The binder covers a surface of the protein translation factor SUI1 homolog from Halobacteria that is formed by several strands, their adjoining loops and one side of a helix. This surface is largely polar and carries many arginine and lysine side chains.

Target sequence: MAKDDFNSITGLPEELGIDEDLGRTEQRLRVRIEKRRYDKPVTIVEGFDTDSVDLKELASELKRKMATGGTIQDEAIELQGNHRERVGEVLREKGYAIE

Starting design, a 94-residue minibinder: SNNYHELDRIDYDKKNSIITVYRIIEDKKTGEIKVYRTKEKGYSAEAAYDLLDSGNFEELSLKEAYEDLKKAFEYGEGYSEKEEEILDKIKELQ

The two are predicted to dock like this:
């Protein structure tokens, strides 16, 4: 009766979620510009691990900081205009690795 | 939620100090599109942000939405792939 319980008690080390920052640094984000109709630029942020990132919250923050509109499509964030440099800076400040 | 595709668009008319904000919602199941608009006098990122959060949006007819968004695409900043698809859909529906 007790041997299986004993092995569970003395078993493997607990896996601790100590490395929250590693989740962000494991996401190699890409920030690129795409030209759309009328040669208008759109800033695209992609490469997310959606299990570890709330894209809706991040997109809202980026739209606010860039003072522009946008949406989420196909697990990427798309922003009106050319904001590649500043979006990269904001993402790096938040701990993401940018390729 | 997952049943709707939502996007925002902000257009600045610097000459007249007018900010126009659009909220566009597509029902993924039916393909129905609704376009909401609000305008405010102002020329600042903070004013645009306030409108995104708490503006008094009015629903546009599809004809109005097509005319507004077509001009915004021609004279404004860039737009998402979904916005292009929506504009084309509105053109067919009106």
């Amino acid at each position: 009766m007790a041997k299986d319980d004993f092995n569970s008690i003395t078993g493997l080390p607990e896996e601790l979620g100590i490395d929250e920052d590693l989740g962000r640094t494991e996401q190699r984000l890409r920030v690129r510009i795409e030209k759309r109709r009328y040669d208008k630029p759109v800033t695209i942020v992609e490469g997310f691990d959606t299990d570890s990132v709330d894209l809706k919250e991040l997109a809202s923050e980026l739209k606010r900081k860039m003072a522009t509109g946008g949406t989420i499509q196909d697990e990427a964030i798309e922003l009106q205009g050319n904001h590649r440099e500043r979006v990269g800076e904001v993402l790096r400040e938040k701990g993401y690795a940018i390729e | 939620s997952n049943n709707y595709h939502e996007l925002d668009r902000i257009d600045y008319d610097k000459k007249n100090s007018i900010i126009t904000v659009y909220r566009i919602i597509e029902d993924k199941k039916t393909g129905e599109i609704k376009v909401y608009r609000t305008k405010e006098k102002g020329y600042s990122a903070e004013a645009a942000y306030d409108l995104l959060d708490s503006g008094n949006f009015e629903e546009l007819s599809l004809k109005e939405a097509y005319e507004d968004l077509k001009k915004a695409f021609e004279y404004g900043e860039g737009y998402s792939e979904k916005e292009e698809e929506i504009l084309d859909k509105i053109k067919e529906l009106q």

At the start, the binder's first strand runs along target G70 and T71, its first helix meets target R64, and its later helices and their connecting loop face target R36 to K40. All structures and changes in binding described here are computed, and none has been checked by experiment. Each trial modifies the best design so far, called the parent, and is compared with it. Residues belong to the binder unless marked as the target's.

## Trial 1: E6→Y, F73→Y, S80→K

E6 in the first strand makes a backbone hydrogen bond to target T71, F73 in the second helix rests on target Y38, and loop residue S80 lies against target E78. Together the substitutions are predicted to impair binding. Each new residue keeps its predecessor's contact, but Y79 loses its hydrogen bonds to target R36 and R37. A disturbed loop may explain the result, although no single substitution can be blamed.

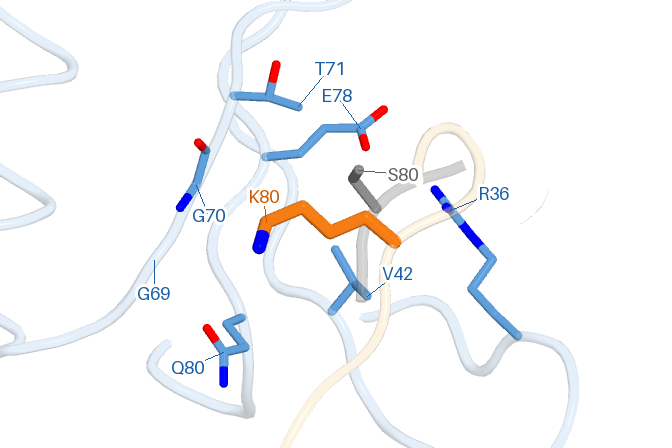
S80→K with target R36, V42, E78 and Q80; in the close-ups the old side chain is gray, the new one orange and the target's residues blue. Only one of the repeated predictions is pictured each time, with dashes for its possible hydrogen bonds; some don't hold up in repeat predictions, and the text doesn't count them.

## Trial 2: Y12→M

Y12, in the first strand, hydrogen-bonds to the backbone of target A67. Methionine gives a predicted loss, and the variant cannot be placed reliably on the target. The missing hydroxyl is a possible cause, but the shape or flexibility of methionine could matter instead.

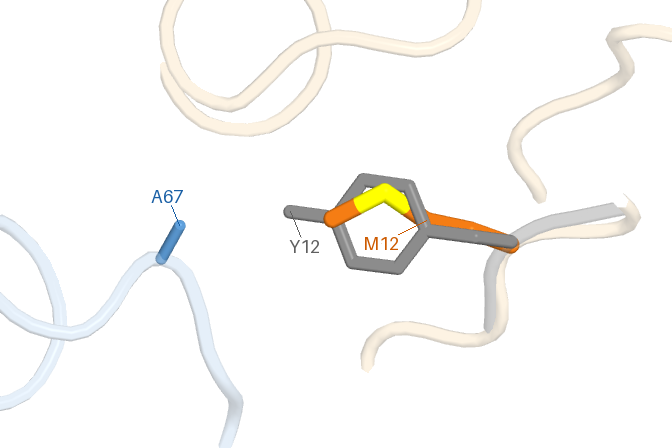
Y12→M beside target A67.

## Trial 3: R9→T, I10→H, Y49→W

In the first strand, R9 lies against target Q80, while I10 touches target T68 and bonds through its backbone to target Q80. Y49 in the first helix contacts and hydrogen-bonds to target R64. Predicted affinity decreases sharply. No dependable model of the complex emerges, so the new contacts are unknown. Altered strand packing and the bulk of tryptophan are both plausible causes.

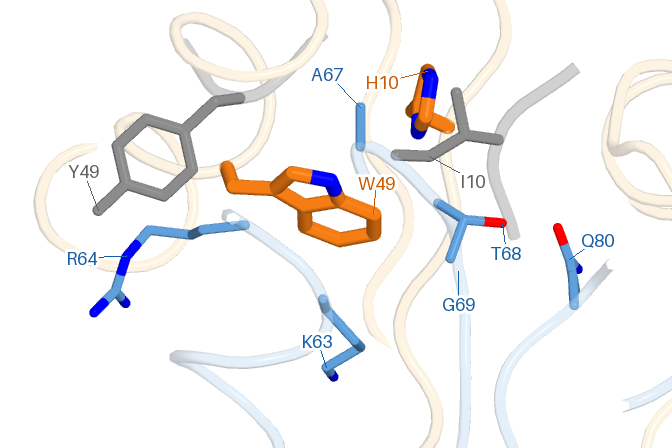
Y49→W and I10→H with target K63, R64, A67, T68 and Q80.

## Trial 4: K82→A

Loop residue K82 makes a backbone hydrogen bond to target Q73. Alanine is predicted to be harmless, but offers no advantage and is not kept. A82 rests against target Q73, and S80 gains contact with target V42 and a hydrogen bond to target E78. Meanwhile, E81 approaches the like charge of target E34, Y79 loses its bond to target R36, and D88 loses its salt bridge with target R37. These changes may roughly cancel.

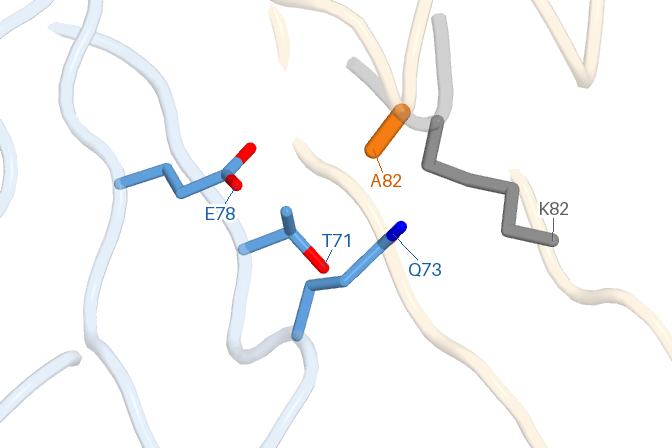
K82→A near target T71, Q73 and E78.

## Trial 5: R9→S, E32→K, G78→E

R9 contacts target Q80, whereas E32 in the third strand has no steady partner on the target. Loop residue G78 grazes target K40, P41, V42, Q80 and G81. The result is a large predicted loss, with the binder's position left uncertain. Glutamate may not fit where glycine passes so near the target, or may disfavor the loop's shape, but its effect is not isolated.

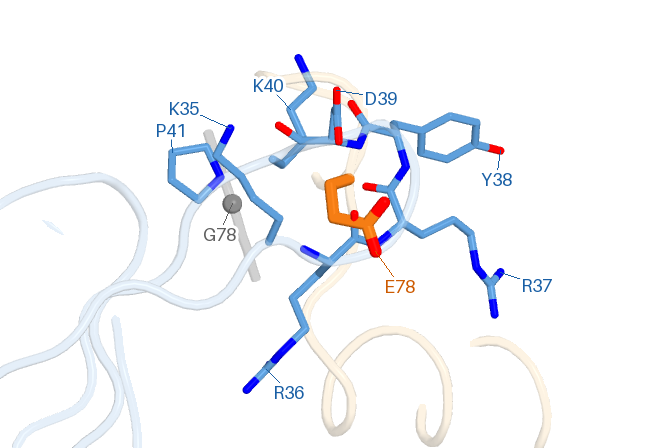
G78→E, with the variant overlaid on the parent's pose, beside target K35 to P41.

## Trial 6: I10→S

The side chain of I10 sits against target T68, and its backbone bonds to target Q80. Serine is predicted to be very harmful, and the bound arrangement is no longer well defined. Since serine has the same backbone groups, the likely cause is the loss of a nonpolar side chain that covers the target loop and favors a strand.

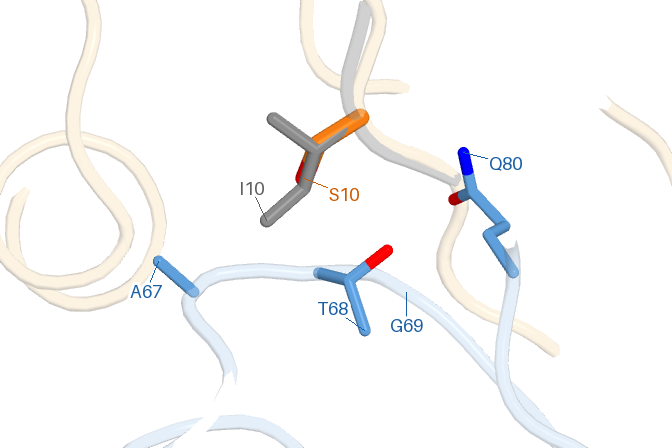
I10→S, with the variant overlaid on the parent's pose, near target A67, T68, G69 and Q80.

## Trial 7: D8→G, F73→Q, S80→H

D8 forms a salt bridge with target K63 and pairs backbone to backbone with target G70. F73 touches target Y38, and S80 touches target E78. The combination is predicted to impair binding severely, and it yields no trustworthy placement. Glycine removes the charge and could loosen the strand pairing, though the other substitutions may also contribute.

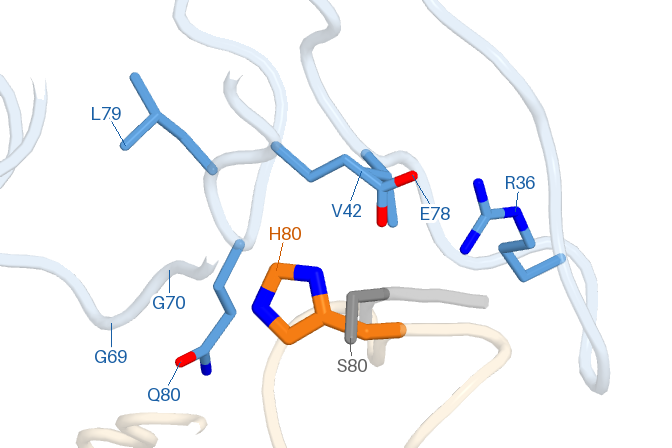
S80→H among target R36, V42, E78, L79 and Q80.

## Trial 8: L87→F

L87, in the third helix, makes only glancing contact with target R37. Predicted affinity is essentially unchanged, and the parent stays. Phenylalanine reaches that arginine just as lightly, suggesting that the position is too peripheral for a larger ring to matter.

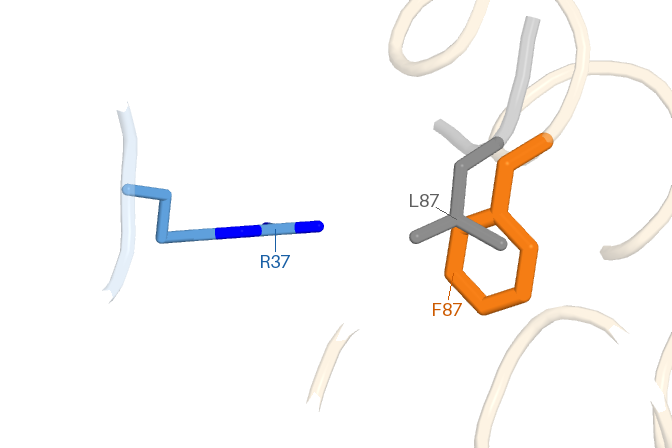
L87→F beside target R37.

## Trial 9: V21→I, E40→Y, K82→L

V21 in the second strand and E40 in a loop make no lasting contact with the target, while the backbone of K82 bonds to target Q73. The substitutions are predicted to be harmless overall and are not carried forward. I21 and Y40 remain off the interface, and L82 only brushes target T71 and Q73. H5 loses its hydrogen bond to target T71, and D88 its salt bridge with target R37. As in trial 4, both K82 and that bridge appear dispensable.

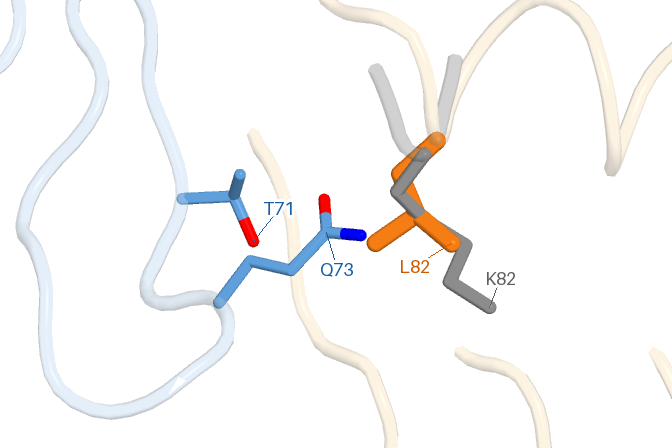
K82→L next to target T71 and Q73.

## Trial 10: R9→S

R9, which lies along target Q80, is now replaced on its own. Predicted affinity decreases, and the complex cannot be modelled with confidence. Serine is probably too short to replace the arginine's contact. The loss is smaller than in trial 5, which suggests that E32→K, G78→E or both add to the harm there.

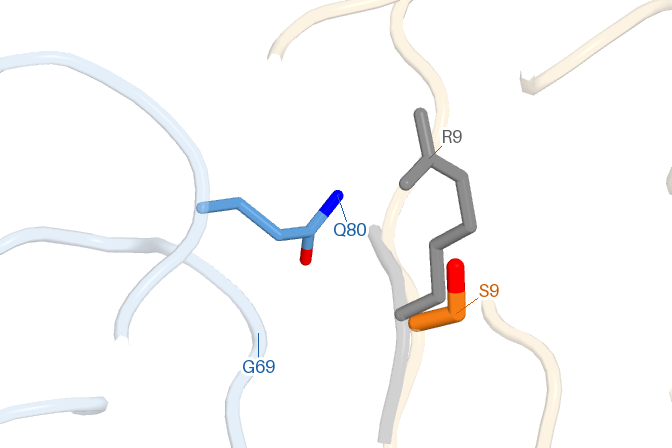
R9→S near target G69 and Q80.

## Trial 11: D8→Q, D11→Q, E81→D

D8 bridges to target K63 and pairs with target G70, and D11 in the same strand skims target Q80. Loop residue E81 bonds through its backbone to target E78. The outcome is a predicted loss.

Q8 keeps the strand pairing but exchanges the salt bridge for a hydrogen bond, and Q11 has no steady contact. D81 keeps its backbone bond and gains a salt bridge with target R36, yet sits near the negative charges of target E34 and E78. E77 gains contact with target Q80. Weaker attraction at position 8 and repulsion at position 81 could outweigh these additions.

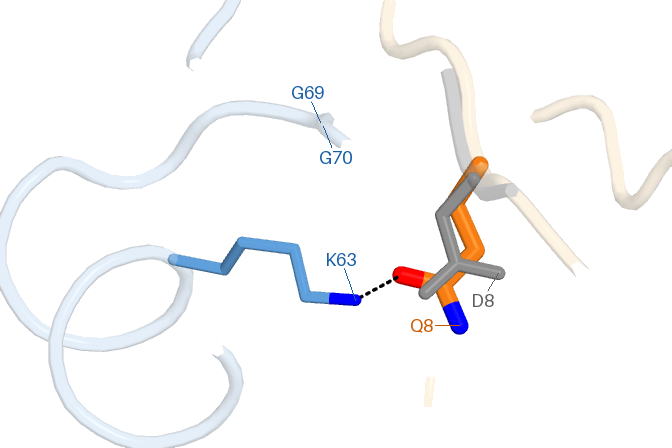
D8→Q with target K63, G69 and G70.

## Trial 12: L7→V

L7 lies in the first strand, against target T71. Valine produces a large predicted gain, and this variant becomes the parent. V7 touches the same threonine while H5 loses its hydrogen bond to it, so the contacts do not explain the improvement. One possibility is that β-branched valine, which favors extended backbones, steadies the strand that pairs with the target.

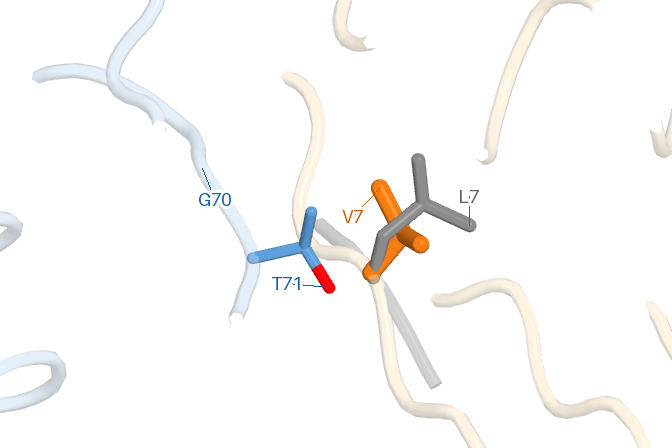
L7→V beside target G70 and T71.

## Trial 13: I10→L, Y12→I, E81→S

In the parent carrying V7, I10 contacts target T68 and Q80, and Y12 bonds to the backbone of target A67. E81 makes its backbone bond to target E78 but lies close to the like charges of target D74 and E78. Predicted affinity increases greatly, and all three substitutions pass into the new parent.

L10 covers target A67 and T68, and the backbone bond to target Q80 now comes from D8. I12 only grazes target A67. S81 keeps the backbone bond, adds a hydrogen bond to target E78 and touches target Q73. Elsewhere, H5 settles against target T71, R23 approaches the like charge of target K63, and E74 and Y79 lose some contact with target R36 to Y38. Relief of repulsion at position 81 and better nonpolar coverage at position 10 are plausible reasons, though neither is tested alone.

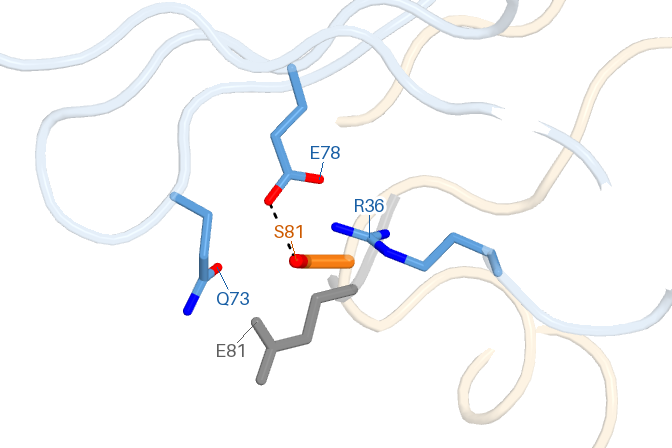
E81→S with target R36, Q73 and E78.

## Trial 14: L10→M, Y43→S, N56→E

L10 rests on target A67 and T68, while loop residues Y43 and N56 have no stable target contact. This set is predicted to be strongly harmful. M10 touches the same residues and takes the bond to target Q80 back from D8, and S43 and E56 stay off the interface. The contact changes at H5, R23, E74 and Y79 seen in trial 13 are reversed. The contacts give no clear cause; methionine's flexibility or an effect of the loop substitutions on the binder's fold could be responsible.

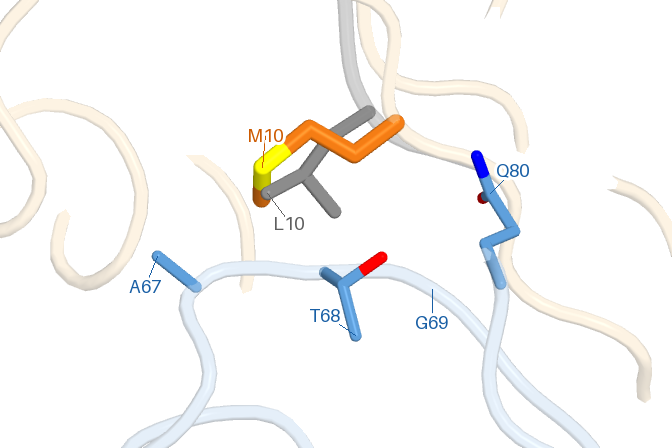
L10→M near target A67, T68, G69 and Q80.

## Trial 15: E46→K, E77→I, E83→F

E46 in the first helix forms a salt bridge with target R64. Loop residue E77 lies against target Q80 and G81, and E83 in the third helix hydrogen-bonds to target Q80. Replacing these glutamates is predicted to impair binding.

K46 scarcely reaches target R64, I77 only skims target K40 and Q80, and F83 has no steady contact. D8 and S80 also lose their bonds to target Q80, while S81 trades packing for a hydrogen bond at target Q73. Reversing the charge beside an arginine and thinning the polar network around target Q80 may both be costly.

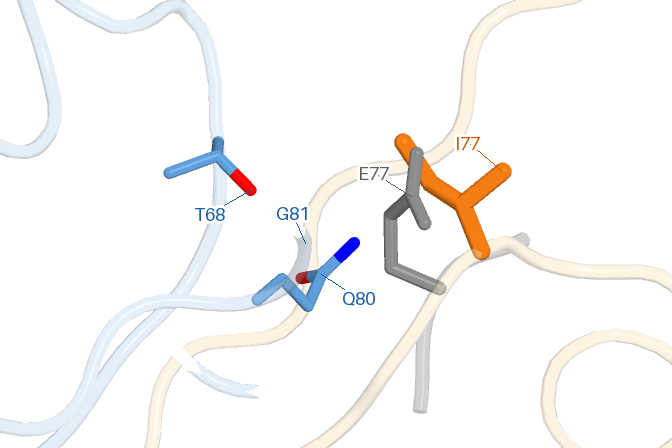
E77→I with target T68, Q80 and G81.

## Trial 16: D50→S, Y79→P, E83→S

D50 in the first helix forms a salt bridge with target R64. Y79 bonds through its backbone to target R36 and leans on target R37, and E83 bonds to target Q80. A large predicted loss follows.

Neither serine holds a target contact, and P79 touches only target R36. H5, D8 and A45 lose contacts, while L10, Y49 and E74 gain others. Proline lacks an amide hydrogen and restricts the backbone, so it may distort the loop, but removing two acidic side chains could matter as much.

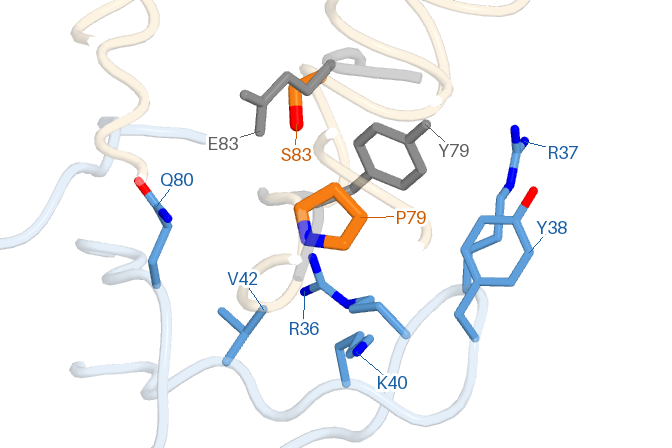
Y79→P and E83→S with target R36, R37, Y38, K40, V42 and Q80.

## The resulting design

The best design overall is that of trial 13, which carries L7→V, I10→L, Y12→I and E81→S. It shows a large predicted gain over the starting design, and its interface is modelled with confidence.

Final sequence: SNNYHEVDRLDIDKKNSIITVYRIIEDKKTGEIKVYRTKEKGYSAEAAYDLLDSGNFEELSLKEAYEDLKKAFEYGEGYSSKEEEILDKIKELQ

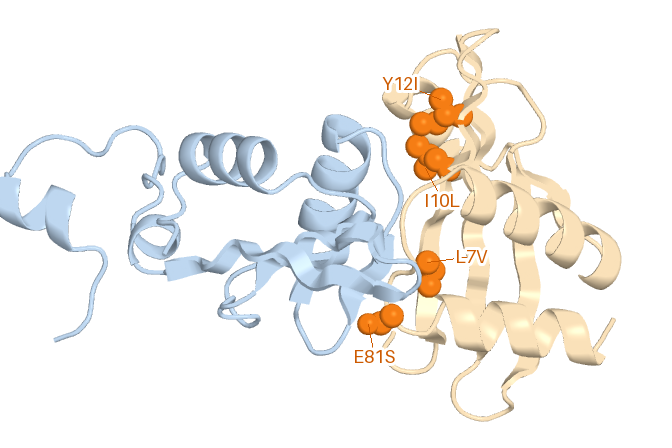
The whole final complex, with the target in pale blue, the binder in pale orange and the side chains that differ from the start as orange spheres.

## What this target wants from a binder

The predictions favor a binder strand paired with target G70 and T71 through the backbone of positions 6 and 8. Single substitutions give the firmest guidance: valine is preferred to leucine at position 7, arginine to serine at position 9, and isoleucine to serine at position 10. Leucine also serves at position 10, which points to a branched nonpolar side chain against target A67 and T68. Evidence from combined substitutions supports aspartate at position 8, opposite target K63.

Around this strand, the favored design largely complements the target's charges. E46, D50 and D53 surround target R64, Y49 lies against target K63 and R64, and E84 pairs with target R37. The loop keeps G78 and Y79, whose backbone bonds to target R36, while polar S80 and E83 bond to target Q80. A small, neutral hydrogen-bonding residue appears to suit position 81, beside target E78.

The tested changes at positions 82 and 87 make little predicted difference. Position 12 need not be tyrosine, since the best design has isoleucine, although methionine alone is a predicted loss. The clearest thing to avoid is serine at position 9 or 10. With less certainty, because they occur alongside other substitutions, the predictions also disfavor glycine in the pairing strand, glutamate at position 78, proline at position 79, acidic residues at position 81, and removal of the acidic side chains facing target K63, R64 and Q80.